# Substitutions in a nanobody against a putative Se/S carrier protein-like domain

The target is a putative Se/S carrier protein-like domain-containing protein from Peptococcaceae.

Target sequence: MPEQYGYIVFPSTHEAIRTEKLLQKHGAVFTIVPTPRSITTSCGISVRFNPSEEKIFKQLLEDYEVQTDGIYLLPKNR

Starting nanobody, numbered sequentially along the chain: QVQLQESGGGLVQAGGSLRLSCAASGTIVSNNPMGWYRQAPGKERELVAGIYRKGFTVYADSVKGRFTISRDNAKNTVYLQMNSLKPEDTAVYYCAVDVVLNRSGADYDTYWGQGTQVTVSS

Structure prediction before any mutation:
């Protein structure tokens, strides 16, 4: 069974950068990565996170009314 | 105008307990993310515990199982119950609220209390 990463994608780099700062403030564990080619979005950078922690990411996005182009679960690439 | 007033700090022996209170005015504690932060001398301010609008809570690894954040919406107050205190918990503790701005995503202003000293002696 393939392991997965979660990806948060954004409508602009501005939202991505603000979200990075928010996540850092709350001690979330994530990595800034290029948006996977399989995801269509206007912003080429995304937040990659461990799906087991999806609950904390969703709560932060909801509470701070973060605009995203979605959250995707994709198999790890080689 | 958002104002936060902390209370409940003091000197306590290791293993003891304290309860911090943060009374808020100019904002509603259940409508905004809130948290307790601490700053020891020579160190950066760090998040200790946070509580989100729907009551979900987060804790720094160093305090999990010992500290509990809660709120009383009727009193517009957030609490930090600190048990099993250790000397390394010594710091100024600050209450903060992030008031979300209705703009393009992740936009908020943070308001801080003045801080309350917690000193844990061995």
């Amino acid at each position: 069974m393939p392991e997965q990463y979660g990806y948060i994608v954004f409508p602009s780099t501005h939202e991505a950068i603000r979200t990075e700062k928010l996540l850092q403030k709350h001690g979330a564990v994530f990595t800034i990565v290029p948006t996977p080619r399989s995801i269509t979005t206007s912003c080429g950078i995304s937040v990659r996170f461990n799906p087991s922690e999806e609950k904390i990411f969703k709560q932060l996005l909801e509470d701070y009314e973060v605009q995203t182009d979605g959250i995707y679960l994709l198999p790890k690439n080689r | 105008q958002v104002q936060l007033q902390e209370s409940g700090g003091g000197l306590v022996q290791a293993g003891g307990s304290l309860r911090l209170s943060c009374a808020a005015s100019g904002t509603i504690v259940s409508n905004n993310p809130m948290g307790w932060y601490r700053q020891a001398p020579g160190k950066e301010r760090e998040l200790v515990a946070g509580i989100y609008r729907k009551g979900f809570t987060v804790y720094a690894d160093s305090v999990k199982g010992r500290f509990t954040i809660s709120r009383d919406n009727a009193k517009n107050t957030v609490y930090l119950q600190m048990n099993s205190l250790k000397p390394e918990d010594t710091a100024v503790y600050y209450c903060a609220v992030d008031v979300v701005l209705n703009r393009s995503g992740a936009d908020y202003d943070t308001y801080w209390g003045q801080g309350t000293q917690v000193t844990v002696s061995s």

All structures and effects on binding described here are computed predictions, not laboratory measurements.

Step 1. Substituting the binder's aspartate 98 to leucine is predicted to reduce binding. Asp98, in CDR3, forms a salt bridge with target Lys25 and both hydrogen-bonds to and rests against target Tyr64. Leucine is similar in size but can make neither polar bond, which may explain why the variant has no reliable placement on the target.

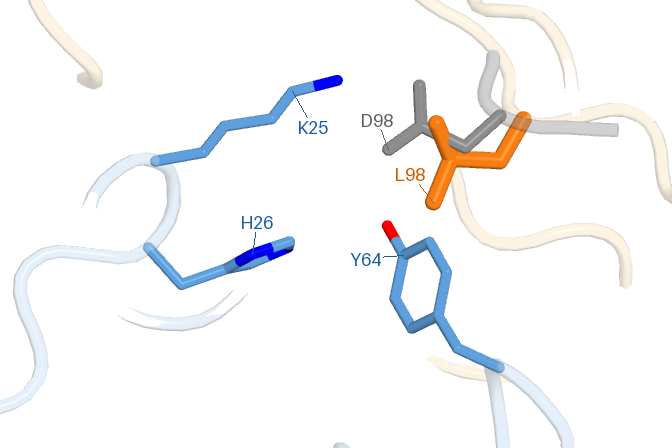
Aspartate 98 (gray) to leucine (orange), overlaid on the earlier pose, with target Lys25, His26 and Tyr64 in blue. Here and below, any dashes link polar atoms that lie close in one sampled model; some don't hold up in repeat predictions, and the text doesn't count them.

Step 2. With aspartate 98 to isoleucine and serine 104 to methionine, predicted target engagement falls relative to the best design so far. The binding position is uncertain. Ser104, also in CDR3, only grazes target Glu15, Arg18 and Gln67, so losing the Asp98 carboxylate is the likelier cause.

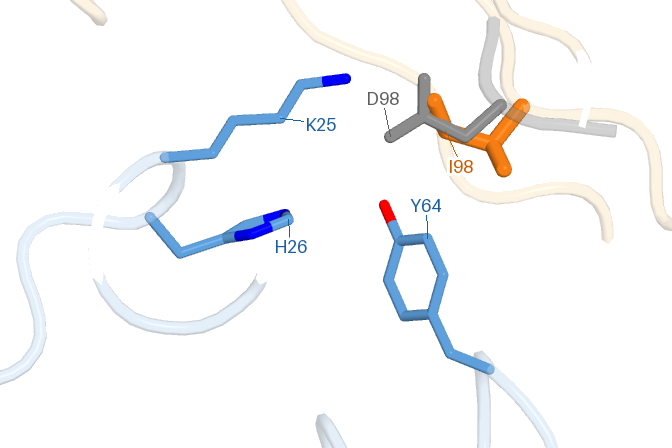
Aspartate 98 to isoleucine, overlaid on the earlier pose, with target Lys25, His26 and Tyr64.

Step 3. For tyrosine 52 to arginine and lysine 54 to arginine, both in CDR2, predicted binding gets worse. Tyr52 lies against target His26, Gln59, Leu60 and Asp63, while Lys54 pairs with target Glu62. No dependable pose emerges for the variant. Position 54 keeps its charge, so replacing the ring at 52 with a flexible, charged side chain is the more plausible source of harm.

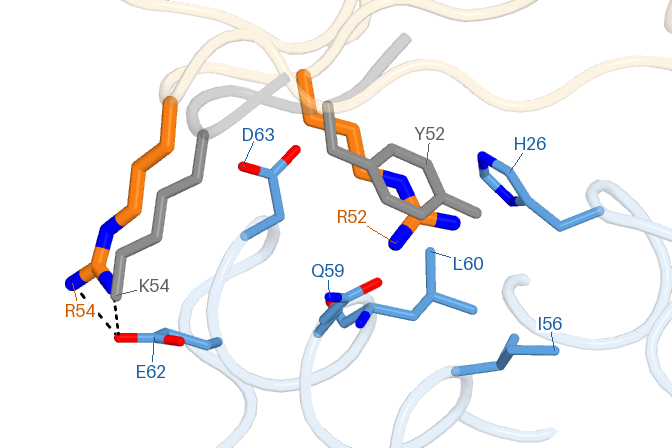
Tyrosine 52 and lysine 54 to arginine, with target His26, Gln59, Leu60, Glu62 and Asp63.

Step 4. Following tyrosine 52 to leucine and serine 104 to arginine, the modelled complex shows improved binding, and both substitutions are carried forward. Leu52 still contacts target Gln59, Leu60 and Asp63, though not His26, and Arg104 has no steady partner. Framework Tyr37 gains a hydrogen bond to target Lys25, while CDR1 Pro33 loses contact with target Asp63. A nonpolar side chain appears adequate at 52, but neither substitution can be credited alone.

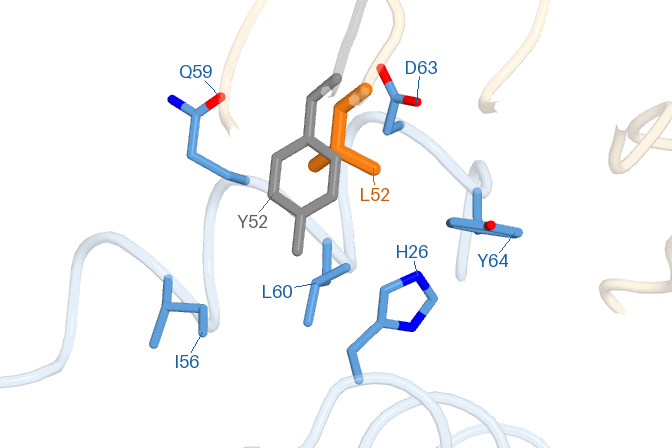
Tyrosine 52 to leucine, with target His26, Gln59, Leu60 and Asp63.

Step 5. Phenylalanine 56 to alanine, valine 58 to leucine and valine 99 to isoleucine together are predicted to enhance binding, and all three are kept. In CDR2, Phe56 covers target Lys55, Ile56 and Gln59, whereas Ala56 touches only Gln59 but adds a backbone hydrogen bond to it. Val58 meets only target Ile56, and the longer Leu58 also reaches His26 and Leu60. Ile99, like the valine, makes no lasting contact. Elsewhere, target Asp63 regains binder Pro33 and loses Leu52, and the Tyr37 hydrogen bond disappears. Redistributing bulk may seat CDR2 better, although the individual effects are unresolved.

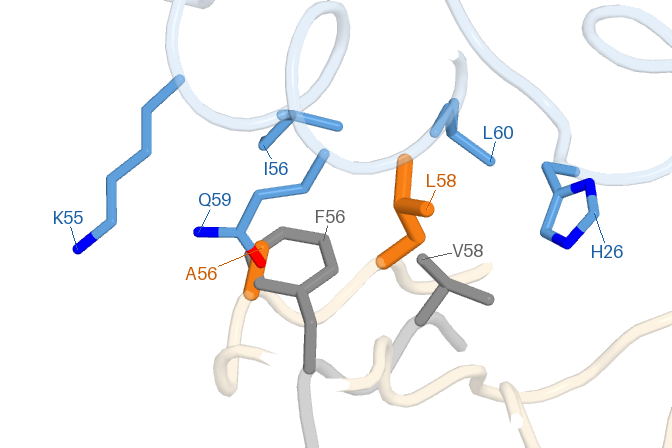
Phenylalanine 56 to alanine and valine 58 to leucine, with target His26, Lys55, Ile56, Gln59 and Leu60.

Step 6. The predicted effect of leucine 52 to glycine is a large reduction in target engagement relative to the best design so far. Packing against target Gln59 and Leu60 vanishes, leaving only a faint contact with Asp63. Target Gln59 also loses its contact with binder Lys54 and its hydrogen bond with Ala56. The side chain at 52 probably both fills space and steadies the loop.

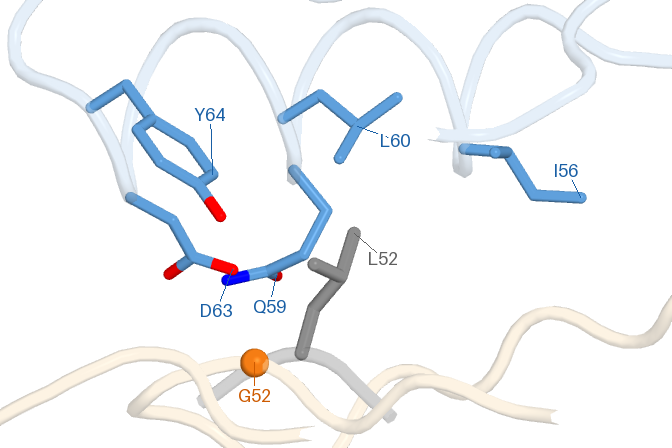
Leucine 52 to glycine, with target Gln59, Leu60 and Asp63.

Step 7. With tyrosine 108 to arginine, in CDR3, computed binding gets worse. Tyr108 spans target Leu22, Lys25 and Tyr64. Arginine keeps only Tyr64 and adds a hydrogen bond to the backbone of target Asp63, while binder Tyr37 and Val100 lose their packing against target Lys25 and Tyr64, respectively. The new bond apparently cannot replace a broad ring on this largely nonpolar patch.

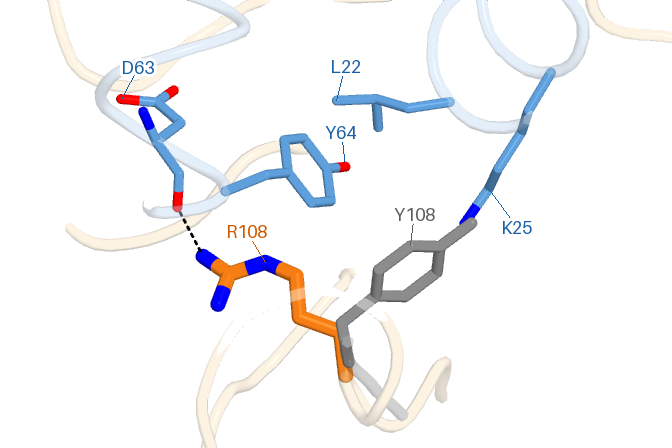
Tyrosine 108 to arginine, with target Leu22, Lys25, Asp63 and Tyr64.

Step 8. After glycine 55 to tyrosine, the modelled complex shows impaired binding. Gly55, in CDR2, brushes target Gln59, and the tyrosine finds no stable partner. Binder Ala106 gains contacts with target Arg18 and Leu22, so the contacts do not explain the decline. The loop may need a backbone shape that glycine adopts more easily.

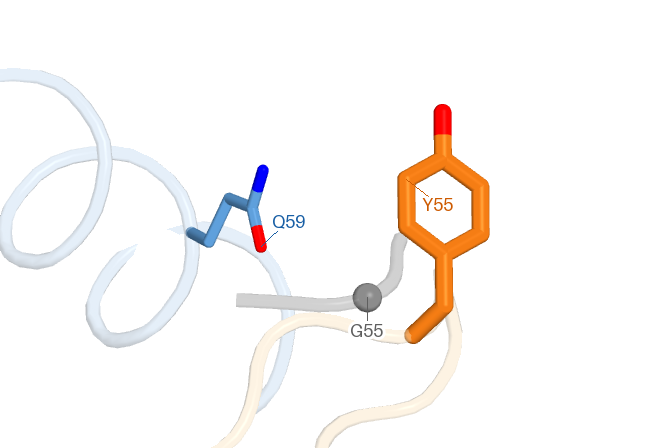
Glycine 55 to tyrosine, with target Gln59.

Step 9. Valine 100 to glutamate is predicted to reduce binding sharply. Val100, in CDR3, sits against target Tyr64 and Glu65, and the substitution puts a negative charge close to that of Glu65. Repulsion is the likely cause. The disturbance extends further, as binder Arg53 loses its salt bridge with target Asp63 and Tyr37 its packing against target Lys25.

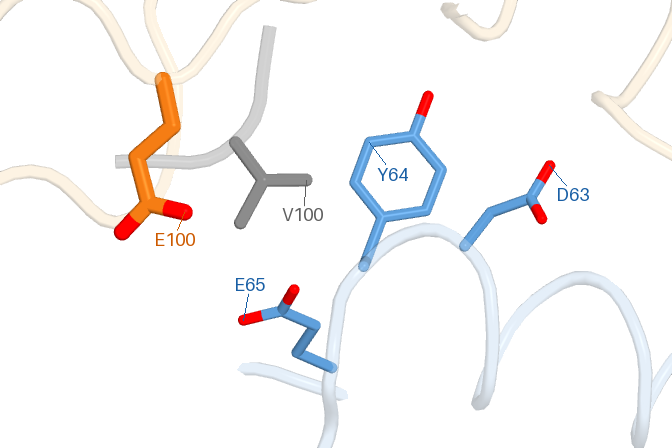
Valine 100 to glutamate, with target Asp63, Tyr64 and Glu65.

Step 10. Proline 33 to glutamine with aspartate 98 to methionine leaves predicted target engagement far below that of the best design so far. Pro33 rests on target Asp63 and Tyr64, and Asp98 bonds to target Lys25 and Tyr64. The variant cannot be placed with confidence, perhaps because two partners of Tyr64 change at once and methionine offers Lys25 no charge.

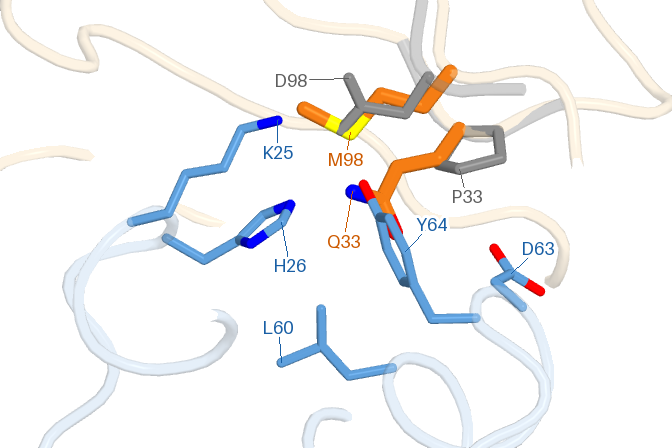
Proline 33 to glutamine and aspartate 98 to methionine, overlaid on the earlier pose, with target Lys25, Asp63 and Tyr64.

Step 11. For arginine 53 to lysine, valine 100 to arginine and threonine 110 to tyrosine, predicted binding gets much worse. Arg53 holds target Asp63 through a salt bridge and a backbone hydrogen bond, Val100 contacts target Tyr64 and Glu65, and Thr110 hydrogen-bonds to target Lys25. Arginine at 100 could in principle complement Glu65, yet no reliable complex results. The larger side chains may crowd the interface, but the cause is not isolated.

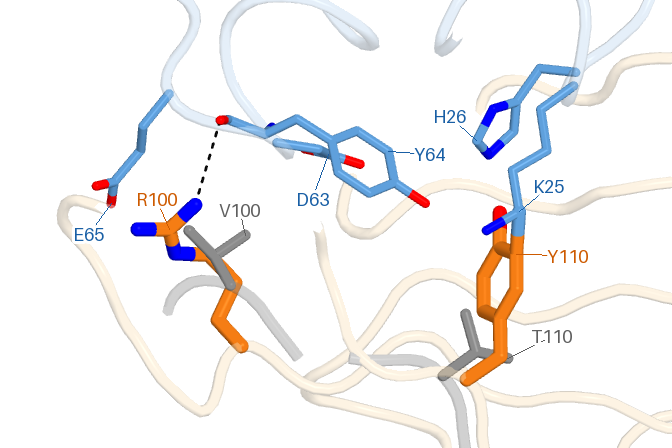
Valine 100 to arginine and threonine 110 to tyrosine, with target Lys25, Tyr64 and Glu65.

Step 12. Following alanine 56 to leucine, aspartate 98 to isoleucine and aspartate 107 to glutamate, the modelled complex shows severely impaired binding. The nanobody adopts a different pose. Leu56 meets target His26 and Tyr64 instead of Gln59, Ile98 meets target Glu53, and Glu107 meets target Met1. The salt bridges from Asp98 to target Lys25 and from Asp107 to target Arg18 are gone, and their loss may contribute to the shift.

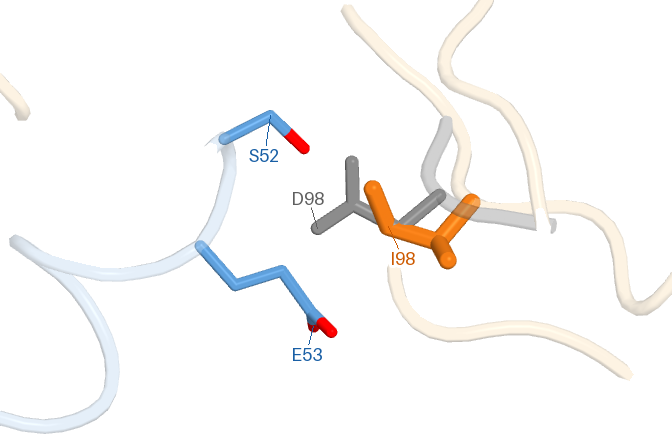
Aspartate 98 to isoleucine, with the earlier binder overlaid on the variant's pose beside target Ser52 and Glu53.

Step 13. Proline 33 to phenylalanine with leucine 52 to asparagine is predicted to reduce binding greatly. The variant's position on the target is unresolved. A bulky ring may not fit where Pro33 meets target Asp63 and Tyr64, and polar asparagine is probably a poor replacement for leucine against target Gln59 and Leu60. Either or both could be responsible.

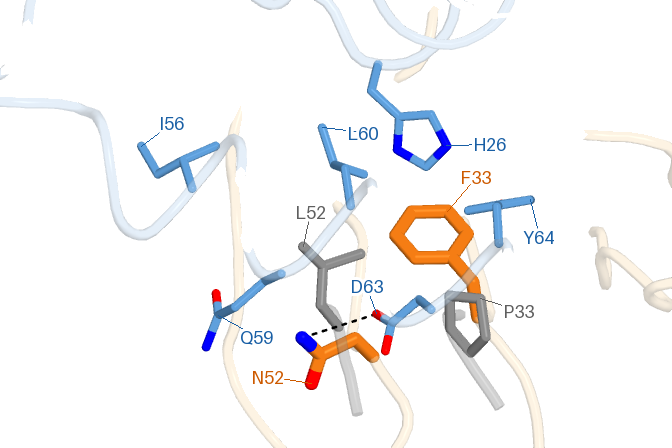
Proline 33 to phenylalanine and leucine 52 to asparagine, with target Gln59, Leu60, Asp63 and Tyr64.

Step 14. Leucine 52 to phenylalanine improves predicted target engagement relative to the best design so far and is carried forward. The ring keeps target Gln59 and Leu60 and extends to His26 and Asp63, suggesting that it fills the site more completely. Binder Gly55 gains a backbone hydrogen bond to target Gln59, Ala56 reaches target Lys55, and Tyr37 exchanges packing for a hydrogen bond with target Lys25. The improvement comes despite losing the Asp107 salt bridge to target Arg18 and the Thr110 hydrogen bond to target Lys25.

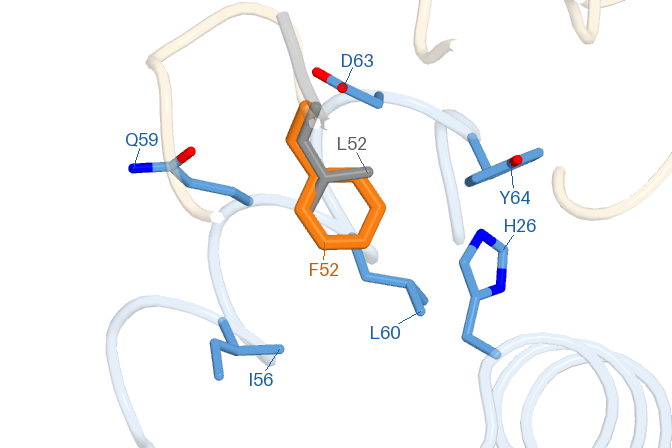
Leucine 52 to phenylalanine, with target His26, Gln59, Leu60 and Asp63.

Step 15. With aspartate 98 to tyrosine and asparagine 102 to valine, computed binding gets far worse. Tyr98 lies against target Lys25 and His26 but lacks the aspartate's bonds to Lys25 and Tyr64, and binder Tyr37 also loses its hydrogen bond. Position 102 has no steady target contact in either form, which points to the lost polar network around 98.

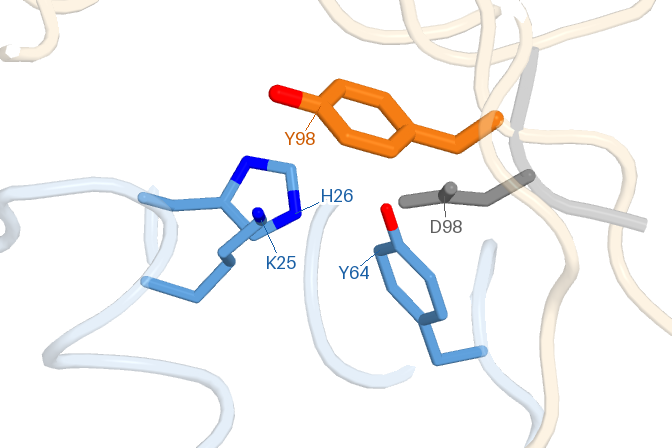
Aspartate 98 to tyrosine, with target Lys25, His26 and Tyr64.

Step 16. After proline 33 to leucine, leucine 58 to histidine and aspartate 98 to asparagine, predicted binding is heavily impaired. No trustworthy pose is obtained. The substitutions enlarge the residue beside target Asp63 and Tyr64, put a polar ring where leucine meets target His26 and Ile56, and remove the charge facing target Lys25. Each could contribute, so this step does not test the charge alone.

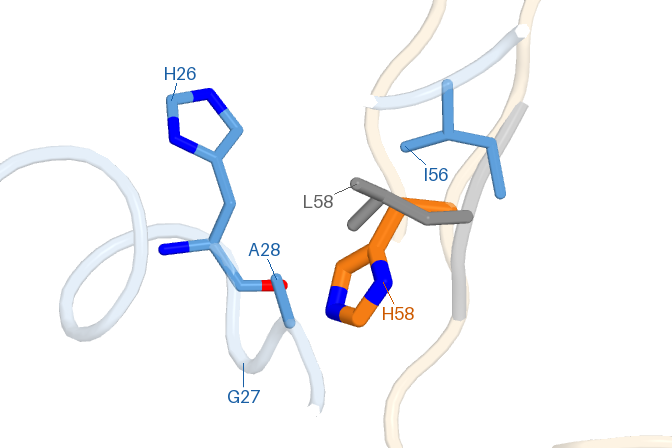
Leucine 58 to histidine, overlaid on the earlier pose, with target His26, Gly27, Ala28 and Ile56.

The best design overall comes from step 14. It differs from the start by Phe52, Ala56, Leu58, Ile99 and Arg104, has a confidently modelled interface, and is predicted to bind far better.

Final sequence: QVQLQESGGGLVQAGGSLRLSCAASGTIVSNNPMGWYRQAPGKERELVAGIFRKGATLYADSVKGRFTISRDNAKNTVYLQMNSLKPEDTAVYYCAVDIVLNRRGADYDTYWGQGTQVTVSS

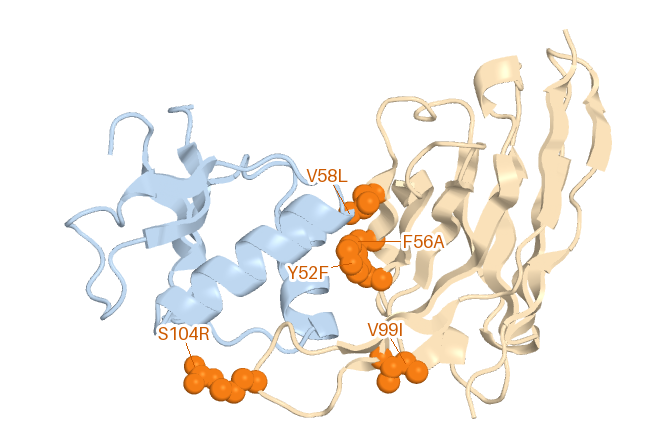
The final complex, with the target in pale blue, the binder in pale orange and the side chains that differ from the start as orange spheres.

The predictions favor a binder that combines nonpolar packing on the target's helices with a few well-placed charges. Binder position 52 needs a substantial hydrophobic side chain against target His26, Gln59, Leu60 and Asp63: phenylalanine outperforms leucine, and glycine is far worse. Position 98 favors aspartate, which links target Lys25 and Tyr64. Every variant lacking it fares worse, although only leucine is tested alone. The ring of binder Tyr108 suits target Leu22, Lys25 and Tyr64, and small, uncharged Val100 suits the surface at target Tyr64 and Glu65.

Around this core, the favored binder keeps Arg53 and Lys54 opposite target Asp63 and Glu62, and glycine at 55. Compact Pro33, small Ala56 and hydrophobic Leu58 are supported only by combined substitutions. The predictions argue against removing the carboxylate at 98, emptying position 52, placing a negative charge at 100, exchanging the ring at 108 for arginine, or putting a bulky ring at 55.